Our starting design was a 65-residue helical minibinder, modelled with its first and third helices against a mostly helical patch of an FAD/FMN-containing dehydrogenase from Saccharopolyspora.

The target sequence: MTRRDAERSLGSAELAAGLADGEWVEPWYGVVVPAARAHDPLTRASAALLRAGPHSVLSGATAAAIHGCNSAADGVVHVTIPYDRELRSQPDLAVHQAWIRECDVVELDGLRTQALDVAITEMLCTGPQRSALDCLEQALAQLGETAERFRMLVAERLMRRRDRRGTRKAAALLQLAWSKPRGELVGGVR

The starting binder: MPLSDFELAEVQGVALQAYAAGKISEEELREFWAELLEQVSDPDELEDMREAMEETYELARELRQ

Predicted complex (target, then binder):
């Protein structure tokens, strides 16, 4: 809940008393949550989206965790905001800027969240290798029979990505992940 | 037939998988990687490939153990 909405709902005096008594906490400026829920991942993710503002999206390891792939979770909430917005990263809130296409956004538990293949692709390119690999393997395990299609979606995103930094590492990690070997080299010995 | 940049990265990953699985030694992995690097003439691309190889090698070594 934004501080403004909390004032409207509770009244300024009751909110101030709750903050003073520790019944409410303000993890990031202008956002208040009940202290009893301050450690809950979905509560923190919701607060982060409120702090980041409209058109923002949960991204990276946070987005993967909302999809059920939480092996890369590290207590930091990752959000991405559009390029026309400005917000600095804060303790436990990592803010990224990118062009956000709405076709790459899904709503999970009422939260704007990167599609899983988008989140995994970005983690493979820019995040810690072990965390990205673990998260990818978790996603592949959950998808079962559609796991190979998911690998192909990530590979396609890597091939089309304009920022080529990290894509070689990401492609190698995608092959290293537990899955059937693919594609013998074309043009090898015949 | 020359491999694209992405195809080279994929082949790098296949060799890493074989190493992580214990199917090839580190020496065999590095010999294969050296052969891949011979196909690359652009010095910036070559350096990028070496960096990716070394970064991913450390993870594969951990998985092998």

All structures and effects here came from computation, with nothing measured at the bench.

From binder helix 1, D5 formed a salt bridge with target R168, A9 rested against that arginine, and F6 sat among target A155, L158, M159 and A171. From helix 3, E45, M49 and A52 also gathered around R168, with E45 pairing with its charge. Further along, E55 made a backbone hydrogen bond to target Q129, and T56 met target K169 and L173. L59 lay against target Q129, R130 and L133, E62 formed a salt bridge with R130, and L63 touched target L176.

Each trial was compared with its parent, the best design up to that point. Residues numbered above 100 belong to the target, and the others named here to the binder.

## Trial 1: positions 6, 21 and 56

F6I+A21Q+T56V ranked far worse than the parent. The binder could no longer be placed reliably, leaving no new contacts to inspect. Isoleucine may have filled the hydrophobic site of F6 poorly, but with three simultaneous mutations we could not assign the blame.

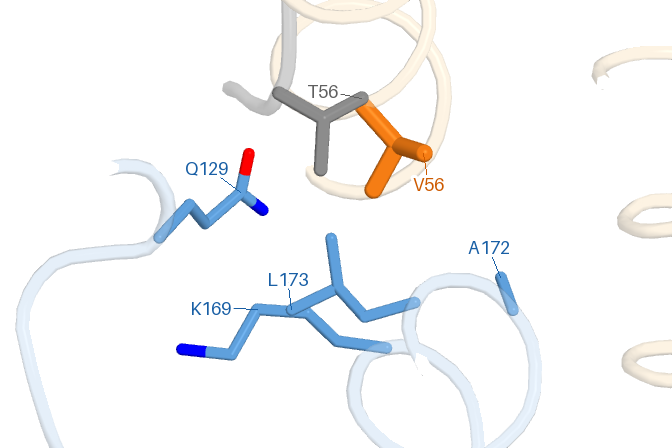
T56V near target Q129, K169, A172 and L173, with the old side chain gray, the new one orange and target residues blue. These views use one predicted model apiece and draw its polar contacts as dashes; the discussion ignores those that don't recur across predictions.

## Trial 2: positions 13, 59 and 63

With G13T+L59K+L63I, computed binding went down sharply, and no dependable pose emerged. Threonine added bulk where G13 had grazed target A172 and Q175, while lysine brought positive charge to a position beside R130. Either could have disturbed the fit.

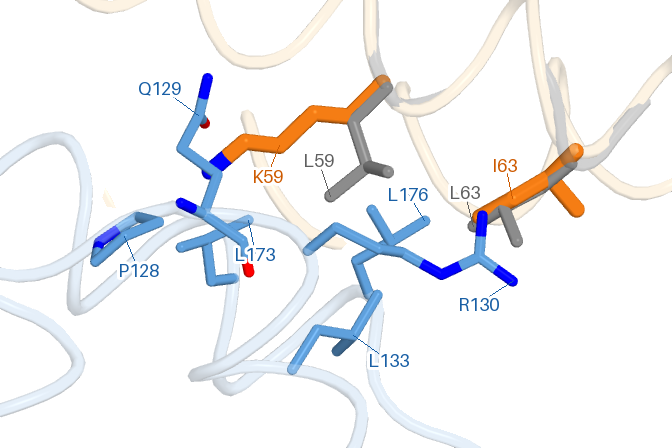
L59K+L63I, overlaid on the parent's pose, near target Q129, R130, L133 and L176.

## Trial 3: position 59

L59Y alone was predicted to be very harmful. Leucine had fitted against target Q129, R130 and L133, whereas tyrosine left the binder's placement uncertain. This site probably had little room for a long, rigid aromatic side chain.

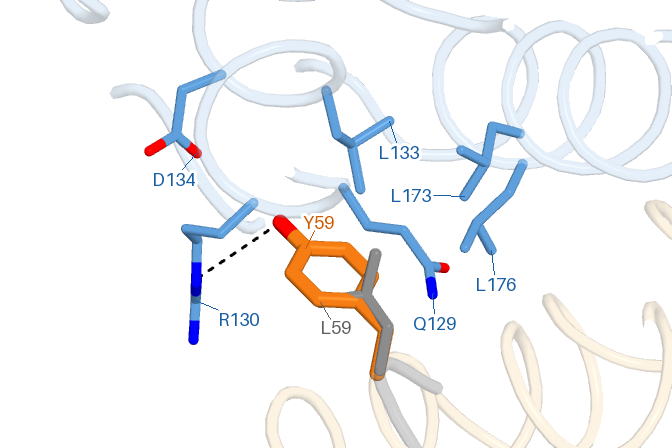
L59Y beside target Q129, R130 and L133.

## Trial 4: position 52

A52D was predicted to destabilize the complex. Alanine had simply rested on target R168; aspartate formed a salt bridge with it and touched K169. Meanwhile, binder E55 gained a salt bridge to K169 but lost its backbone hydrogen bond to Q129. Perhaps the new charge pairs did not repay the cost of stripping water from a carboxylate.

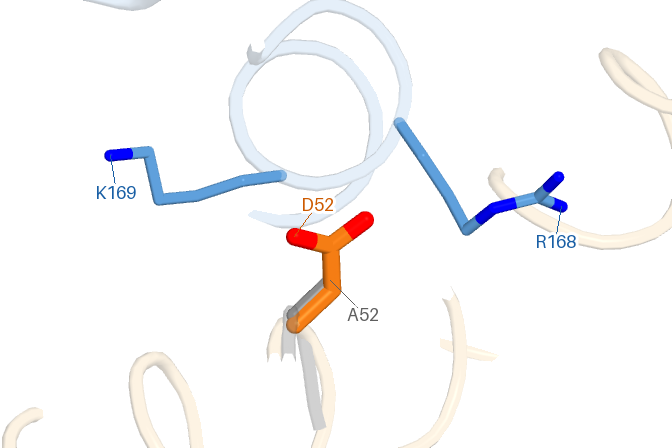
A52D beside target R168 and K169.

## Trial 5: positions 5, 17 and 21

Computed binding went up with D5S+Q17R+A21Q, which became the parent. Serine replaced the salt bridge to target R168 with a hydrogen bond. Where Q17 had only brushed the surface, arginine hydrogen-bonded to the backbone of Q175 and lay against L176 and W178. Q21 just reached W178 too.

Arginine suits such a site because its long stem can cover hydrophobic groups while its tip donates hydrogen bonds. That offered a plausible explanation, though none of the three mutations was tested alone.

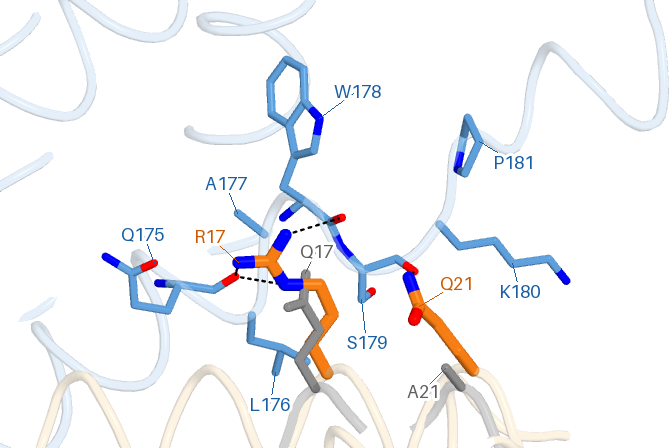
Q17R+A21Q near target Q175, L176, A177 and W178.

## Trial 6: position 56

T56V, now by itself, was predicted to be helpful and was carried forward. In the parent, threonine touched target L173; valine touched both A172 and L173. Elsewhere, binder A20 met W178, A60 met L176, and E55 gained a hydrogen bond to Q129.

Exchanging a hydroxyl for a methyl preserved the shape and probably suited these nonpolar neighbours better. The same mutation had been part of trial 1, so a losing combination could contain a change that was useful in another setting.

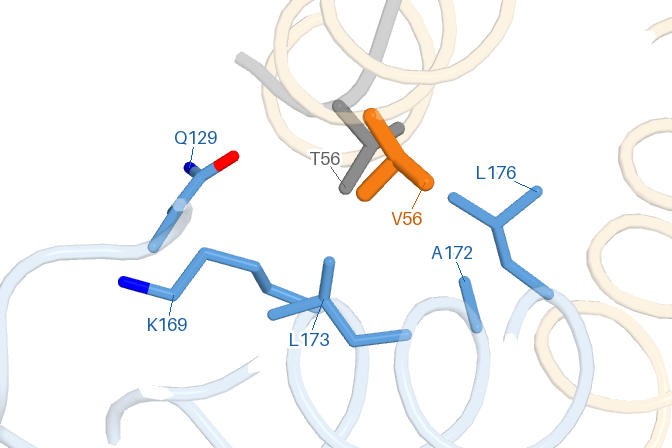
T56V among target K169, A172, L173 and L176.

## Trial 7: position 62

E62I was predicted to be harmless, but offered no gain and was not kept. The salt bridge with target R130 gave way to a glancing contact, suggesting that this charge pair had contributed little overall.

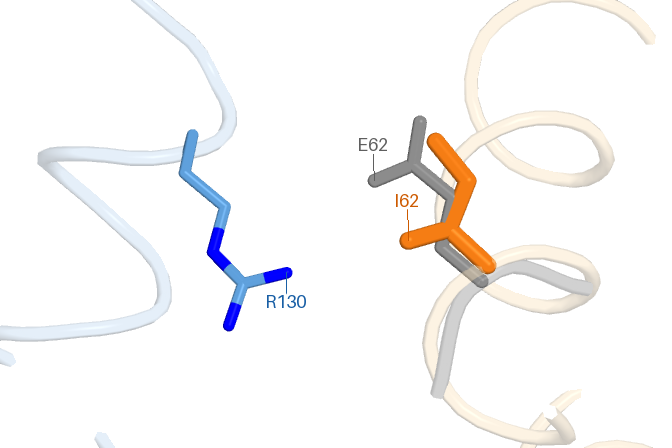
E62I beside target R130.

## Trial 8: positions 55 and 56

E55L+V56I ranked far worse, with no trustworthy binding arrangement. Leucine could not supply the side-chain hydrogen bonding of E55 near target Q129, and isoleucine may have crowded A172 and L173. The trial did not separate these possibilities.

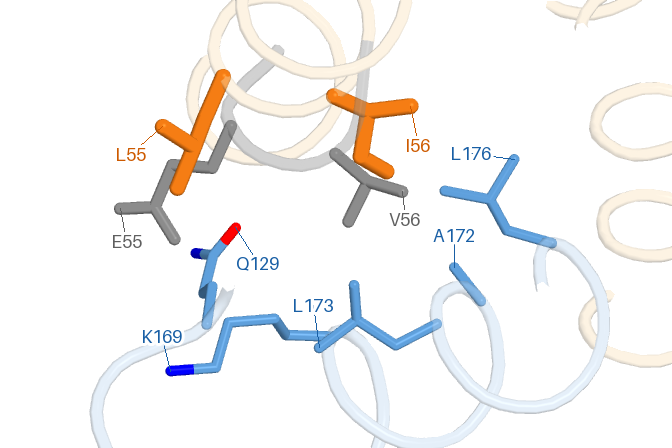
E55L+V56I, overlaid on the parent's pose, near target Q129, K169, A172 and L173.

## Trial 9: positions 60 and 63

A60W+L63N was predicted to destabilize the complex greatly. Tryptophan still touched target L176, as alanine had, while position 63 traded its L176 contact for a hydrogen bond to R130. Binder L16 gained contact with L176, and R17 lost a hydrogen bond to the backbone of A177. Extra bulk at 60 or lost hydrophobic cover at 63 could have been responsible.

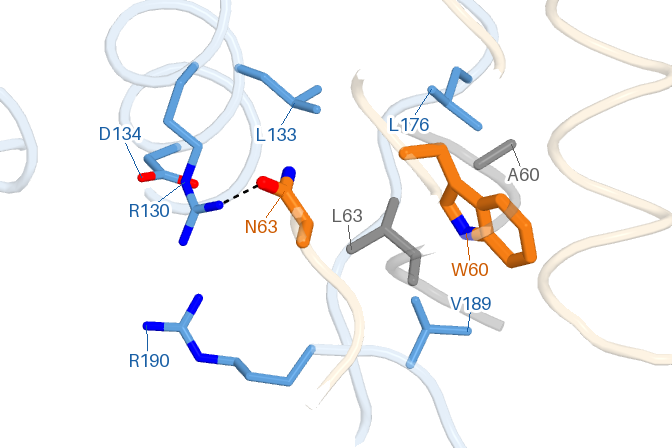
A60W+L63N near target R130, L133 and L176, with the parent overlaid on the new pose.

## Trial 10: position 6

F6L left computed binding about level, and the parent stayed. Leucine retained the contacts with target L158, M159 and A171 and added T167. Apparently, this patch did not require an aromatic ring.

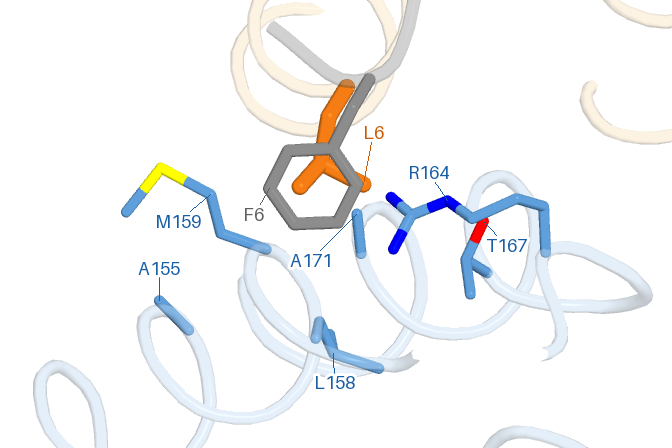
F6L among target L158, M159, T167 and A171.

## Trial 11: positions 10 and 49

E10G+M49F was predicted to stabilize the complex and became the parent. E10 had leaned on target Q175, whereas glycine only skimmed A171 and Q175. Position 49 hardly reached R168 before or after. Elsewhere, binder F6 gained contact with T167 and L63 with R182, while R17 lost its bond to the A177 backbone and A20 its contact with W178.

These contacts did not readily explain the gain. The helices may have settled a little differently, but neither mutation could be credited alone.

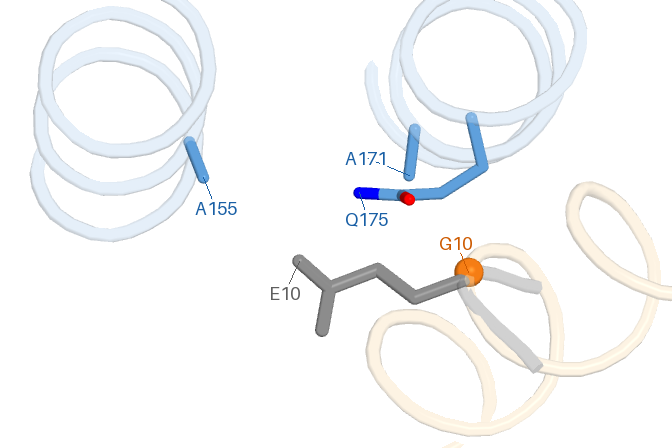
E10G near target A155, A171 and Q175.

## Trial 12: position 6

F6Y ranked about the same as the parent and was not adopted. Tyrosine kept target T167 but exchanged L158, M159 and A171 for R164 and R168. Its hydroxyl may have favored these more polar surroundings, with no net benefit.

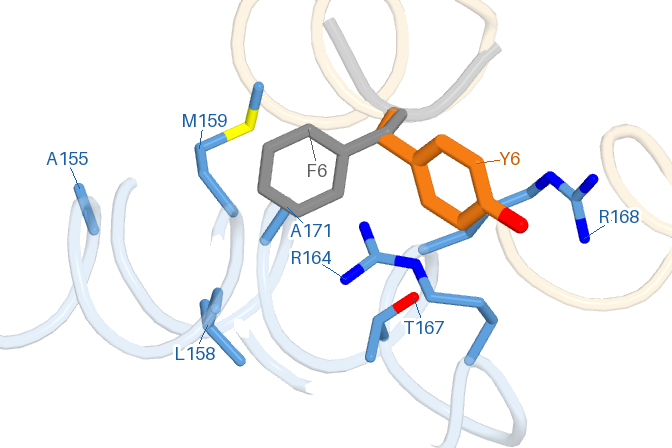
F6Y near target L158, M159, R164, T167 and R168.

## Trial 13: positions 13, 59 and 63

Computed binding fell steeply with G13H+L59F+L63N, and the pose became unreliable. G13 had lain close to target A172, Q175 and L176, L59 against Q129, R130, L133 and L176, and L63 against R182. The ring at 59 recalled trial 3, although bulk at 13 or polarity at 63 could also have mattered.

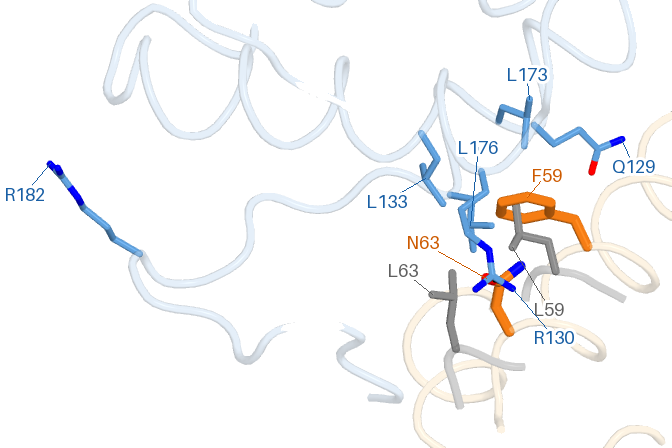
L59F+L63N near target Q129, R130, L133, L176 and R182.

## Trial 14: position 63

L63F was predicted to be harmful. Leucine had touched target R182, while phenylalanine met L133 instead. Binder R17 regained its bond to the A177 backbone and E62 its salt bridge with R130, but V56 lost contact with K169. The larger side chain may have nudged helix 3 into a poorer fit.

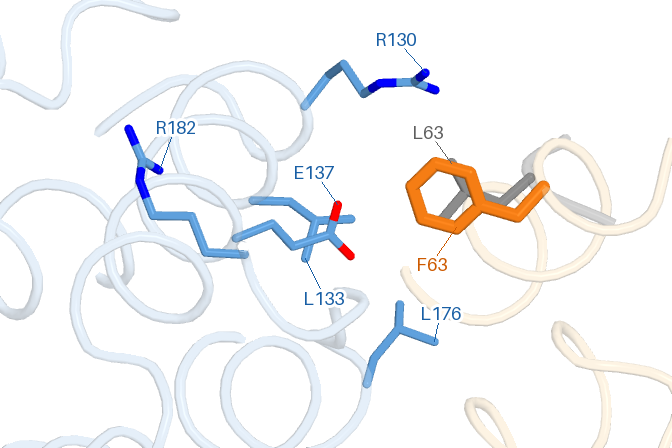
L63F near target R130, L133, L176 and R182.

## Trial 15: positions 16, 56 and 63

L16H+V56L+L63F ranked worse. Position 16 remained at the fringe of target L176. L56 kept A172 but lost valine's contacts with K169 and L173, while F63 left R182 for L133, L176 and W178. R17 and E62 gained the same bonds as in trial 14, but binder F6, M53 and L59 lost touch with T167, A172 and Q129, respectively. Richer contact at one spot seemed to come with looser packing elsewhere.

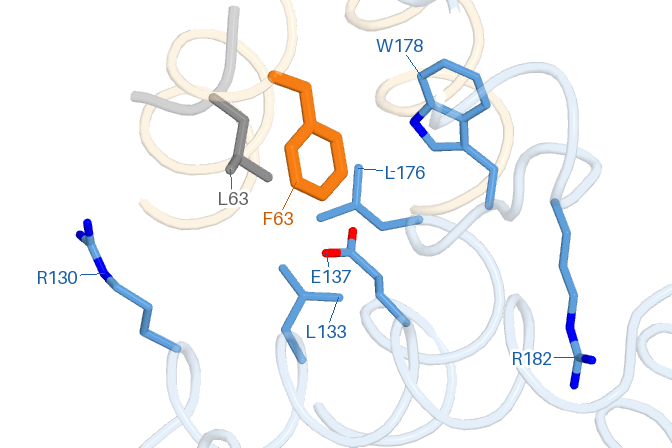
L63F among target L133, L176, W178 and R182.

## Trial 16: positions 13 and 14

G13Y+V14Y sent computed binding far down, and no convincing pose remained. G13 had skimmed target A172, Q175 and L176, and V14 had rested on Q175. Two large rings probably could not fit where helix 1 approached so closely.

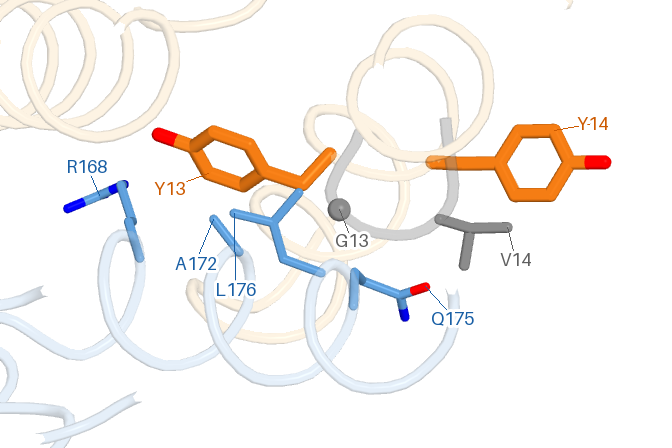
G13Y+V14Y near target R168, A172, Q175 and L176.

## What the predictions favored

The best design came from trial 11. It carried D5S+E10G+Q17R+A21Q+M49F+T56V, ranked far better than the start and had a confidently predicted interface.

Its sequence: MPLSSFELAGVQGVALRAYAQGKISEEELREFWAELLEQVSDPDELEDFREAMEEVYELARELRQ

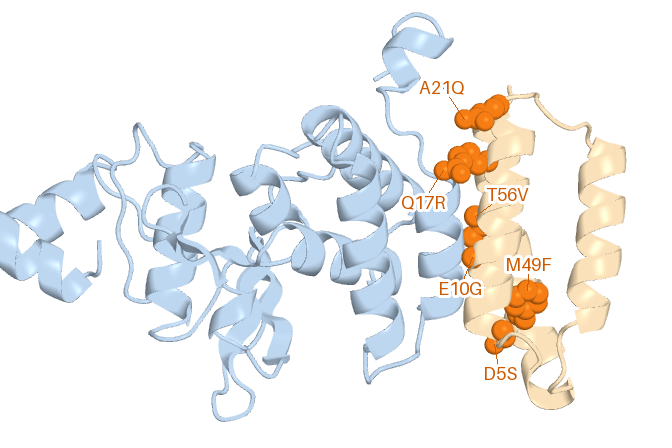
The final complex, with the target pale blue, the binder pale orange and side chains that differ from the start as orange spheres.

The predictions favored modestly sized hydrophobic side chains along binder helix 3. The clearest evidence supported valine at 56, against target K169, A172 and L173, and leucine at 59, against Q129, R130, L133 and L176. Leucine ranked above phenylalanine at 63, and alanine above aspartate at 52. M53 and A60 extended the packing, while E55 supplied polar links to Q129 and K169.

On helix 1, position 6 accepted phenylalanine or leucine against target L158, M159 and A171, or tyrosine with shifted contacts. S5 by R168, with R17 and Q21 by W178, was favored as a group, as was the pair G10 and F49.

The predictions argued against aromatic replacements at 59 and 63, and against adding a salt bridge for its own sake. Enlarging G13, V56 or A60 also fared badly, though only ever alongside other mutations. Overall, they favored a compact, closely fitting hydrophobic face with polar contacts around its edge.